Student: The target is a Uma2 family endonuclease from a Chloroflexaceae bacterium.

Target sequence: MAALTEHDLDQLIYDRSVRLLMLRGGRTLWEAAPSPLHQMVIDEIRTSIRPTAQRSDASGCGCYHLSDVYIRLPDESLVRPDIAIFGEQPPRQRQALTLVPAAIIEIISPHYETKDLEELPPVYLANGIADILVIDADQRQATHFRSSGTTRFPIPATIDFECGCCCTVHG

Starting minibinder: MKVTNDTFTQITRIMLAILKEEPGISEEELFEKAYAEFQRQNGGKSKITKRVFRIIFKLILFAIRLL

The predicted pose of the binder on its target:
Amino acid sequence: MAALTEHDLDQLIYDRSVRLLMLRGGRTLWEAAPSPLHQMVIDEIRTSIRPTAQRSDASGCGCYHLSDVYIRLPDESLVRPDIAIFGEQPPRQRQALTLVPAAIIEIISPHYETKDLEELPPVYLANGIADILVIDADQRQATHFRSSGTTRFPIPATIDFECGCCCTVHG
Amino acid sequence: MKVTNDTFTQITRIMLAILKEEPGISEEELFEKAYAEFQRQNGGKSKITKRVFRIIFKLILFAIRLL
Repeated sequence: MAALTEHDLDQLIYDRSVRLLMLRGGRTLWEAAPSPLHQMVIDEIRTSIRPTAQRSDASGCGCYHLSDVYIRLPDESLVRPDIAIFGEQPPRQRQALTLVPAAIIEIISPHYETKDLEELPPVYLANGIADILVIDADQRQATHFRSSGTTRFPIPATIDFECGCCCTVHG
Repeated sequence: MKVTNDTFTQITRIMLAILKEEPGISEEELFEKAYAEFQRQNGGKSKITKRVFRIIFKLILFAIRLL
């Protein structure tokens, strides 16, 4: 777990670079705003998000996606995933979204303590998010969490989500 | 002095408890009550200054307002 000195905290406030997540029971996690490299990986993955090749139109998932937005989950947790995929178009609003993502993708940053990889995926699954994908670019590995189990595999890879969307991670 | 996720969690829980009991409390009164309770819970031994506490308080309040 990364710790902030007083100087670090002042600098992050000045830069508006600190974000907080709030989980059940008031458990509060901090994170730094994404670096340009982190954002480039996000953009590359987002560009690849599309309906799977074998998907019928009956699935209904529009494969909408946003990066780095606050979402208020059904259990009242406040989270800010790197990429959230939605089955329907998110509303145009300034407030945190309450639309539950169909899938979440998180990218581990080597310059900051990773988001608690053991802590967030269970929260996402408990809130009805079917697919959580965590990318470790340094180890060139992806971990895919579902209620049915967790799989781990090397990148590059193409990953199919239950909602009928897929993405490609090159690393 | 180090500010950790446990620090943020402790202060969040204090602030939420006060807001539950006094939902109309002013920000300034919330700050003073939260700071006093934070000091009480840590036996007055916390290395976090009132200035640093105010910074953390404002970050948490912003997040609470998104709930």

Structures and effects on binding here all come from computation, with nothing measured in an experiment.

What happens with the binder change D6G?

Tutor: Predicted binding is reduced. D6, in the binder's first helix, forms a salt bridge with target R27. Glycine makes no lasting contact, and its flexibility may also loosen the helix.

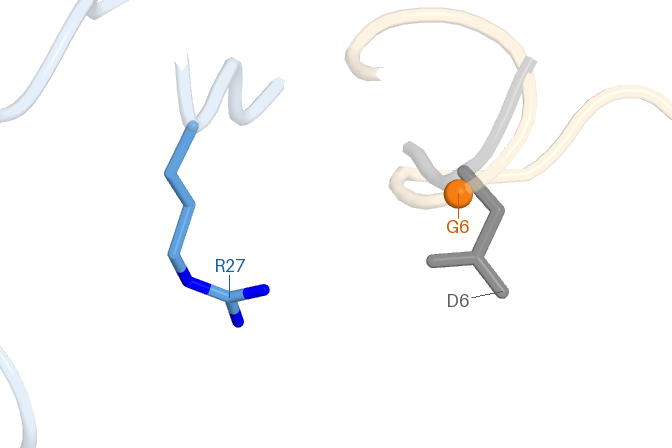
D6G beside target R27, with the old side chain in gray, the new one in orange and the target in blue. Only one of the repeated predictions is pictured each time, with dashes for its possible hydrogen bonds; a bond that most other predictions lack is treated as absent in the text.

Student: What about A63T, in the third helix?

Tutor: It improves predicted binding. Alanine and threonine both rest against target L20 and M22, so the larger threonine may simply fill the space more snugly. This mutant becomes the parent sequence.

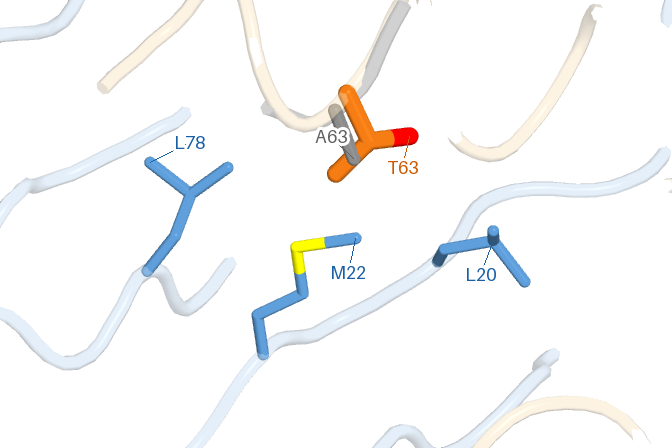
A63T with target L20, M22 and L78.

Student: And N5L, in the first helix?

Tutor: Predicted binding is sharply reduced. N5 lies against target L29 and hydrogen bonds to the backbone of W30. Leucine's side chain cannot form that bond, which may be why the mutant has no reliable placement on the target.

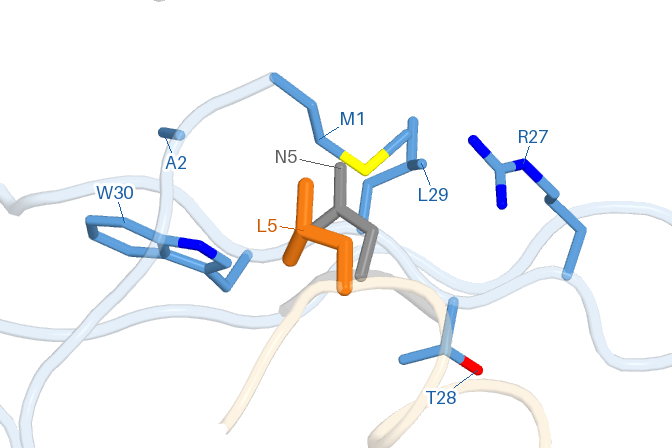
N5L laid onto the earlier design's pose, with target M1, A2, R27, T28, L29 and W30.

Student: How does R13K fare?

Tutor: Predicted binding is reduced. R13, in the first helix, touches target G26 and hydrogen bonds to the backbone of G25. Lysine keeps only the G26 contact, and binder L59 also loses touch with target I13. Positive charge alone seems insufficient here.

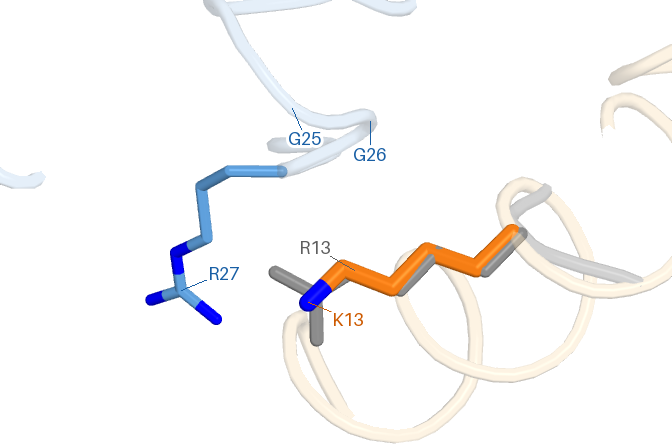
R13K near target G25, G26 and R27.

Student: What does L59I do in the third helix?

Tutor: It reduces predicted binding. Isoleucine keeps leucine's contacts with target I13 and V18 and adds L20, but the salt bridge from binder D6 to target R27 disappears. Branching closer to the backbone may shift how the binder sits.

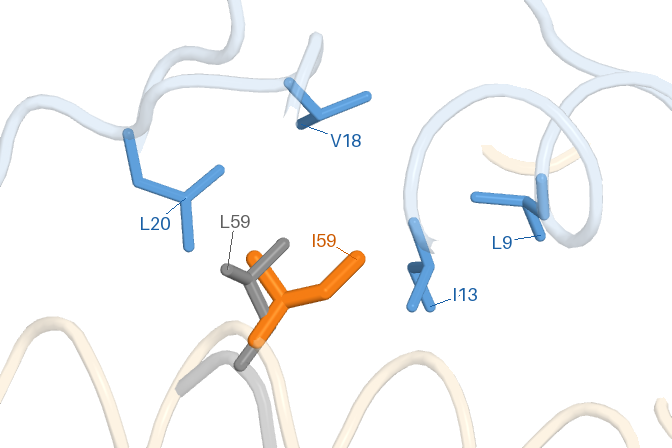
L59I among target L9, I13, V18 and L20.

Student: What about T63P?

Tutor: Predicted binding is greatly reduced. Threonine sits against target L20 and M22, while the proline mutant cannot be placed with confidence. Proline lacks the backbone hydrogen that a helix uses for bonding, so it probably distorts the third helix.

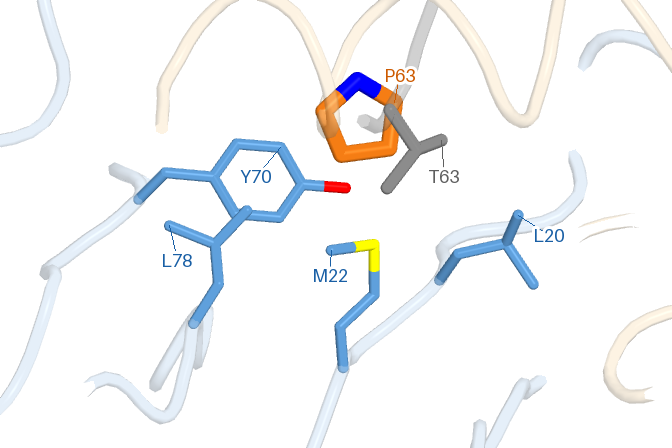
T63P with target L20, M22, Y70 and L78.

Student: And I55V, in that same helix?

Tutor: This reduces predicted binding. Isoleucine touches target L9 and I13, whereas valine reaches only I13. Being one carbon smaller, it probably fills this part of the interface less well.

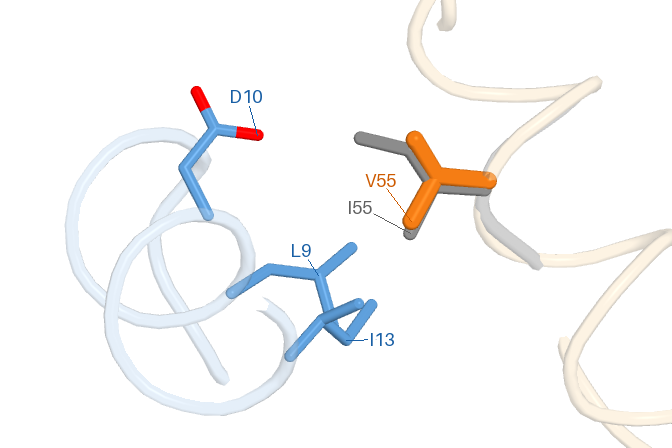
I55V facing target L9, D10 and I13.

Student: How does R13Q compare with the parent sequence?

Tutor: Predicted binding is reduced. Glutamine keeps both the hydrogen bond to the backbone of target G25 and the contact with G26, so the contacts do not explain the loss. Arginine's combination of length, charge and hydrogen bonding may matter.

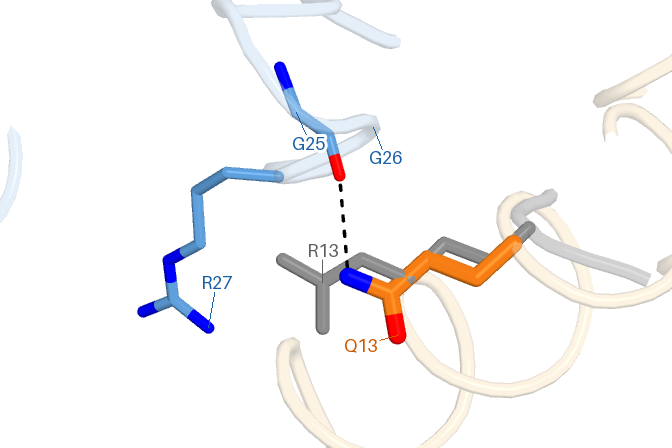
R13Q beside target G25, G26 and R27.

Student: What happens with D6S?

Tutor: Predicted binding is heavily reduced. Serine is uncharged and cannot replace the salt bridge to target R27, and no dependable binding arrangement emerges. Together with glycine, this suggests the negative charge matters, though it is unclear why serine costs more.

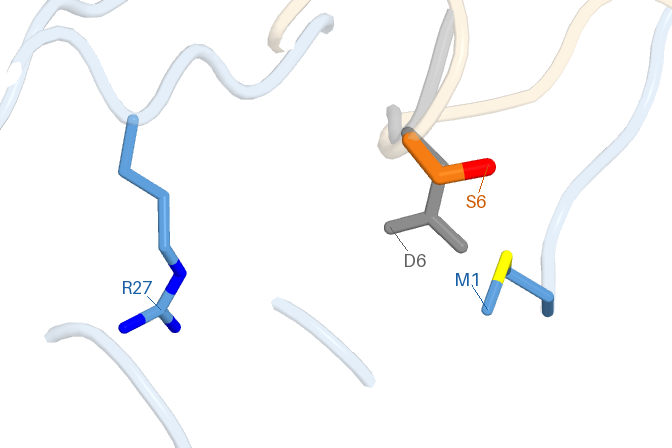
D6S with target M1 and R27.

Student: What about F8K, in the first helix?

Tutor: It strongly reduces predicted binding. F8 nestles against target L20, T28 and W30, a largely nonpolar patch. Lysine would remove the ring and bring a charge into that patch, a likely reason the modelled position of the binder becomes uncertain.

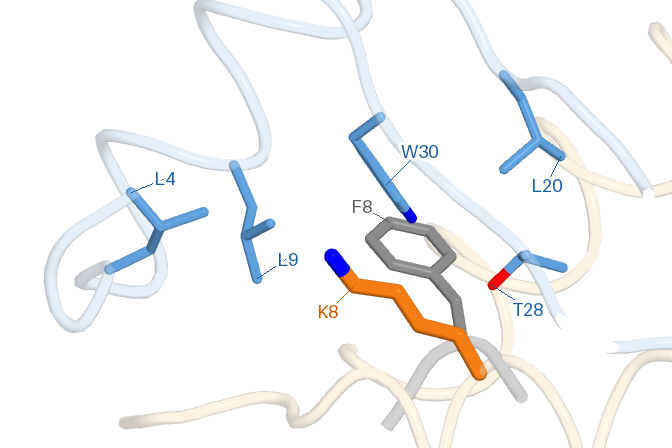
F8K among target L4, L9, L20, T28 and W30.

Student: And F8W?

Tutor: Predicted binding is reduced, though less severely. Tryptophan still meets target L20, T28 and W30, but binder R51 loses its salt bridge to target E6, and binder I55 loses contact with target L9. The bigger ring may nudge the third helix out of position.

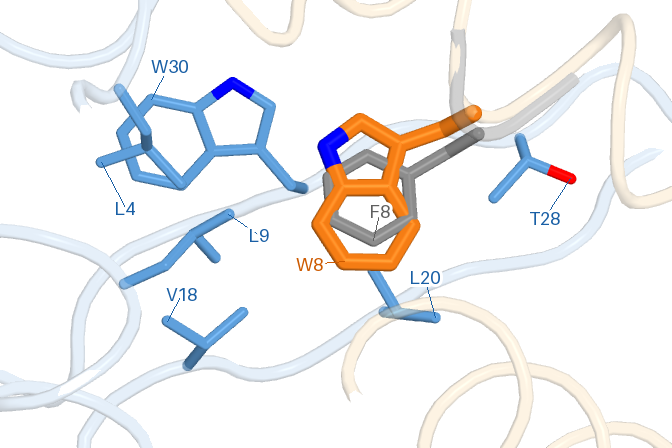
F8W among target L4, L9, V18, L20, T28 and W30.

Student: What does V3Y do, in the binder's opening loop?

Tutor: It reduces predicted binding. V3 forms a backbone-to-backbone hydrogen bond with target L4, while tyrosine holds no consistent contact. Binder M1 and T4 also let go of target E6 and A3, respectively, suggesting that the bulky ring dislodges this stretch.

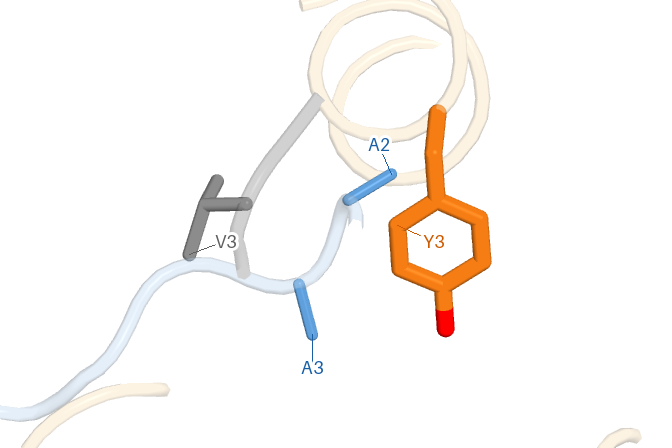
V3Y with target A2 and A3, the old binder laid onto the new pose.

Student: How about I55L?

Tutor: Predicted binding is improved. The side chain keeps target I13 and trades L9 for D10. Since valine also loses L9, that contact alone cannot decide the outcome; leucine's size and more distant branch point probably fit better. The parent sequence now carries I55L+A63T.

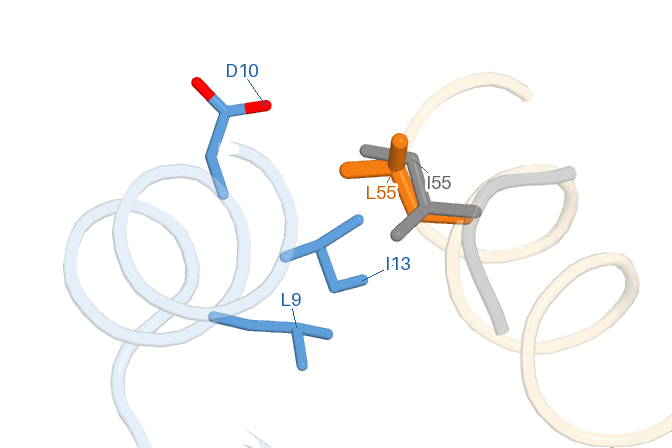
I55L facing target L9, D10 and I13.

Student: What about L67K, at the binder's C-terminus?

Tutor: This improves predicted binding. Leucine leans on target R72 and L78 and hydrogen bonds to R72 through its backbone. Lysine instead forms a backbone-to-backbone bond with target A96, while the backbone of binder L66 takes over the R72 bond and binder T9 gains a hydrogen bond to target R27. Lysine makes no salt bridge, so the benefit may come from a repositioned tail. The change joins the parent sequence.

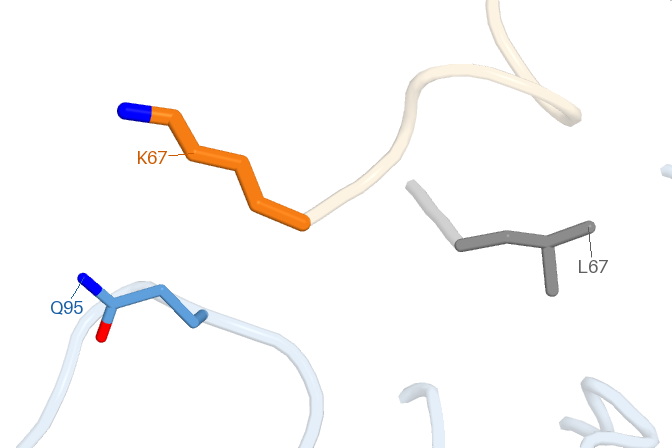
L67K near target Q95, the old binder laid onto the new pose.

Student: And T49D, in the loop before the third helix?

Tutor: Predicted binding is essentially unchanged. Both residues only graze target E6, probably too lightly for the added negative charge to matter. The parent sequence keeps threonine.

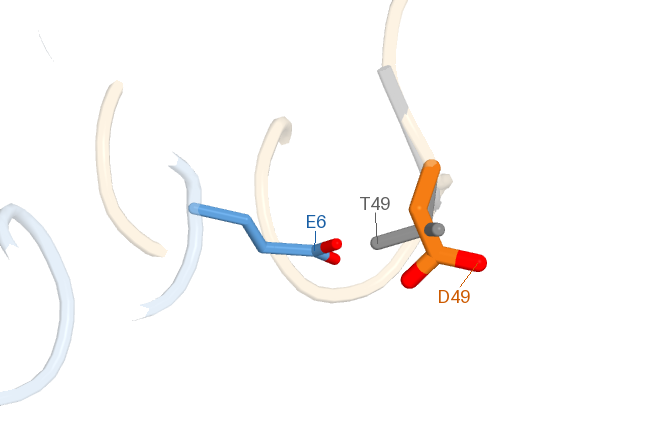
T49D near target E6.

Student: What happens with R13M?

Tutor: Predicted binding is reduced. Methionine cannot make arginine's hydrogen bond to the backbone of target G25, and it only brushes G25 and G26. A long nonpolar side chain seems poorly suited to this target loop.

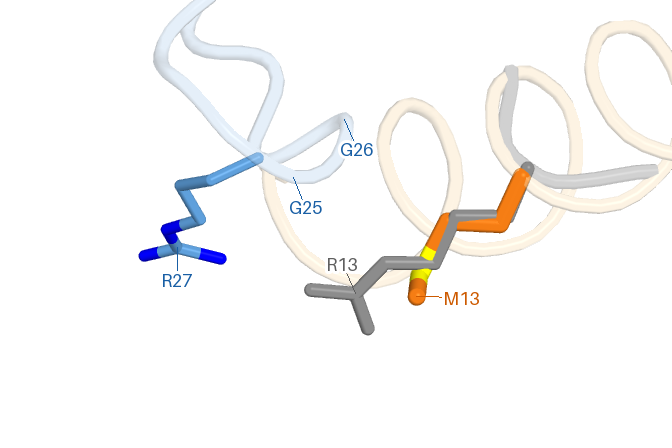
R13M beside target G25, G26 and R27.

Student: How does V52I fare, in the third helix?

Tutor: It leaves predicted binding about unchanged. Either residue rests against target E6. The backbone of binder T49 gains a hydrogen bond to E6, but with no clear benefit, so valine stays.

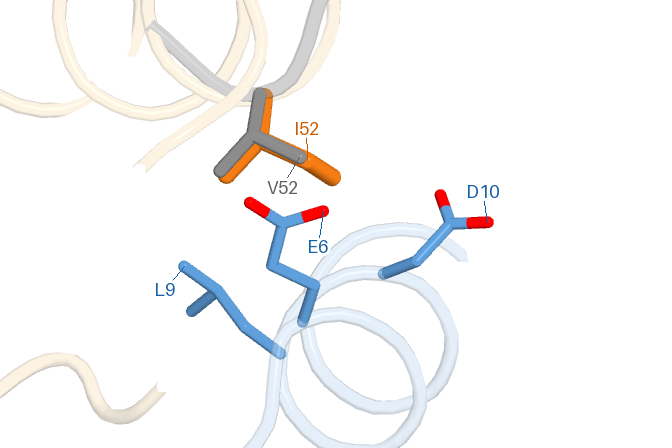
V52I with target E6, L9 and D10.

Student: And T12Q, in the first helix?

Tutor: Predicted binding is greatly reduced. Like threonine, glutamine touches target M22 and G26 and hydrogen bonds to T28. Binder T9 loses its hydrogen bond to target R27, while the backbone of binder T49 gains one to target E6. That exchange hardly explains so large a drop; the longer side chain may be crowded here.

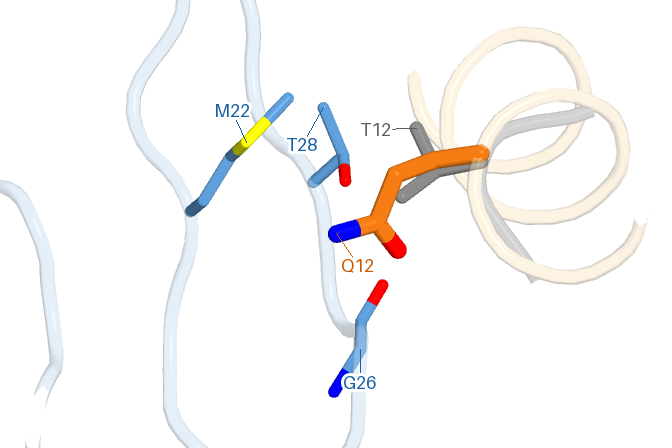
T12Q with target M22, G26 and T28.

Student: Which design comes out best overall?

Tutor: The one carrying I55L+A63T+L67K. Its predicted binding is greatly improved over the start, and its interface is modelled with confidence.

Final sequence: MKVTNDTFTQITRIMLAILKEEPGISEEELFEKAYAEFQRQNGGKSKITKRVFRLIFKLILFTIRLK

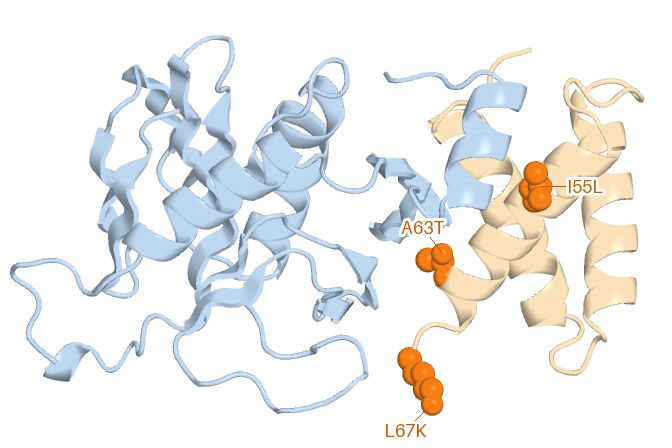
The final complex, with the target in pale blue, the binder in pale orange and the side chains that differ from the start as orange spheres.

Student: So what does this target want from a binder?

Tutor: The predictions favor a first helix that matches the target from G25 to W30: N5 bonding to the target backbone, acidic D6 pairing with target R27, compact T12 bonding to target T28, and arginine at binder position 13. F8 supplies a ring of suitable size for target L20 and W30.

In the third helix, they favor leucines at 55 and 59, against the target surface around I13, V18 and L20, and threonine at 63, against target L20 and M22. Binder I56, I60 and I64 add nonpolar contacts and R51 pairs with target D10, though these positions are untested. At the ends, valine is preferred to tyrosine at 3 and lysine to leucine at 67, while 49 and 52 tolerate the changes tried.

The predictions argue most strongly against charge at 8, proline at 63, glutamine at 12, and giving up the polar interactions of N5 or D6. Even conservative changes can be costly, and keeping the same contacts does not guarantee the same predicted binding.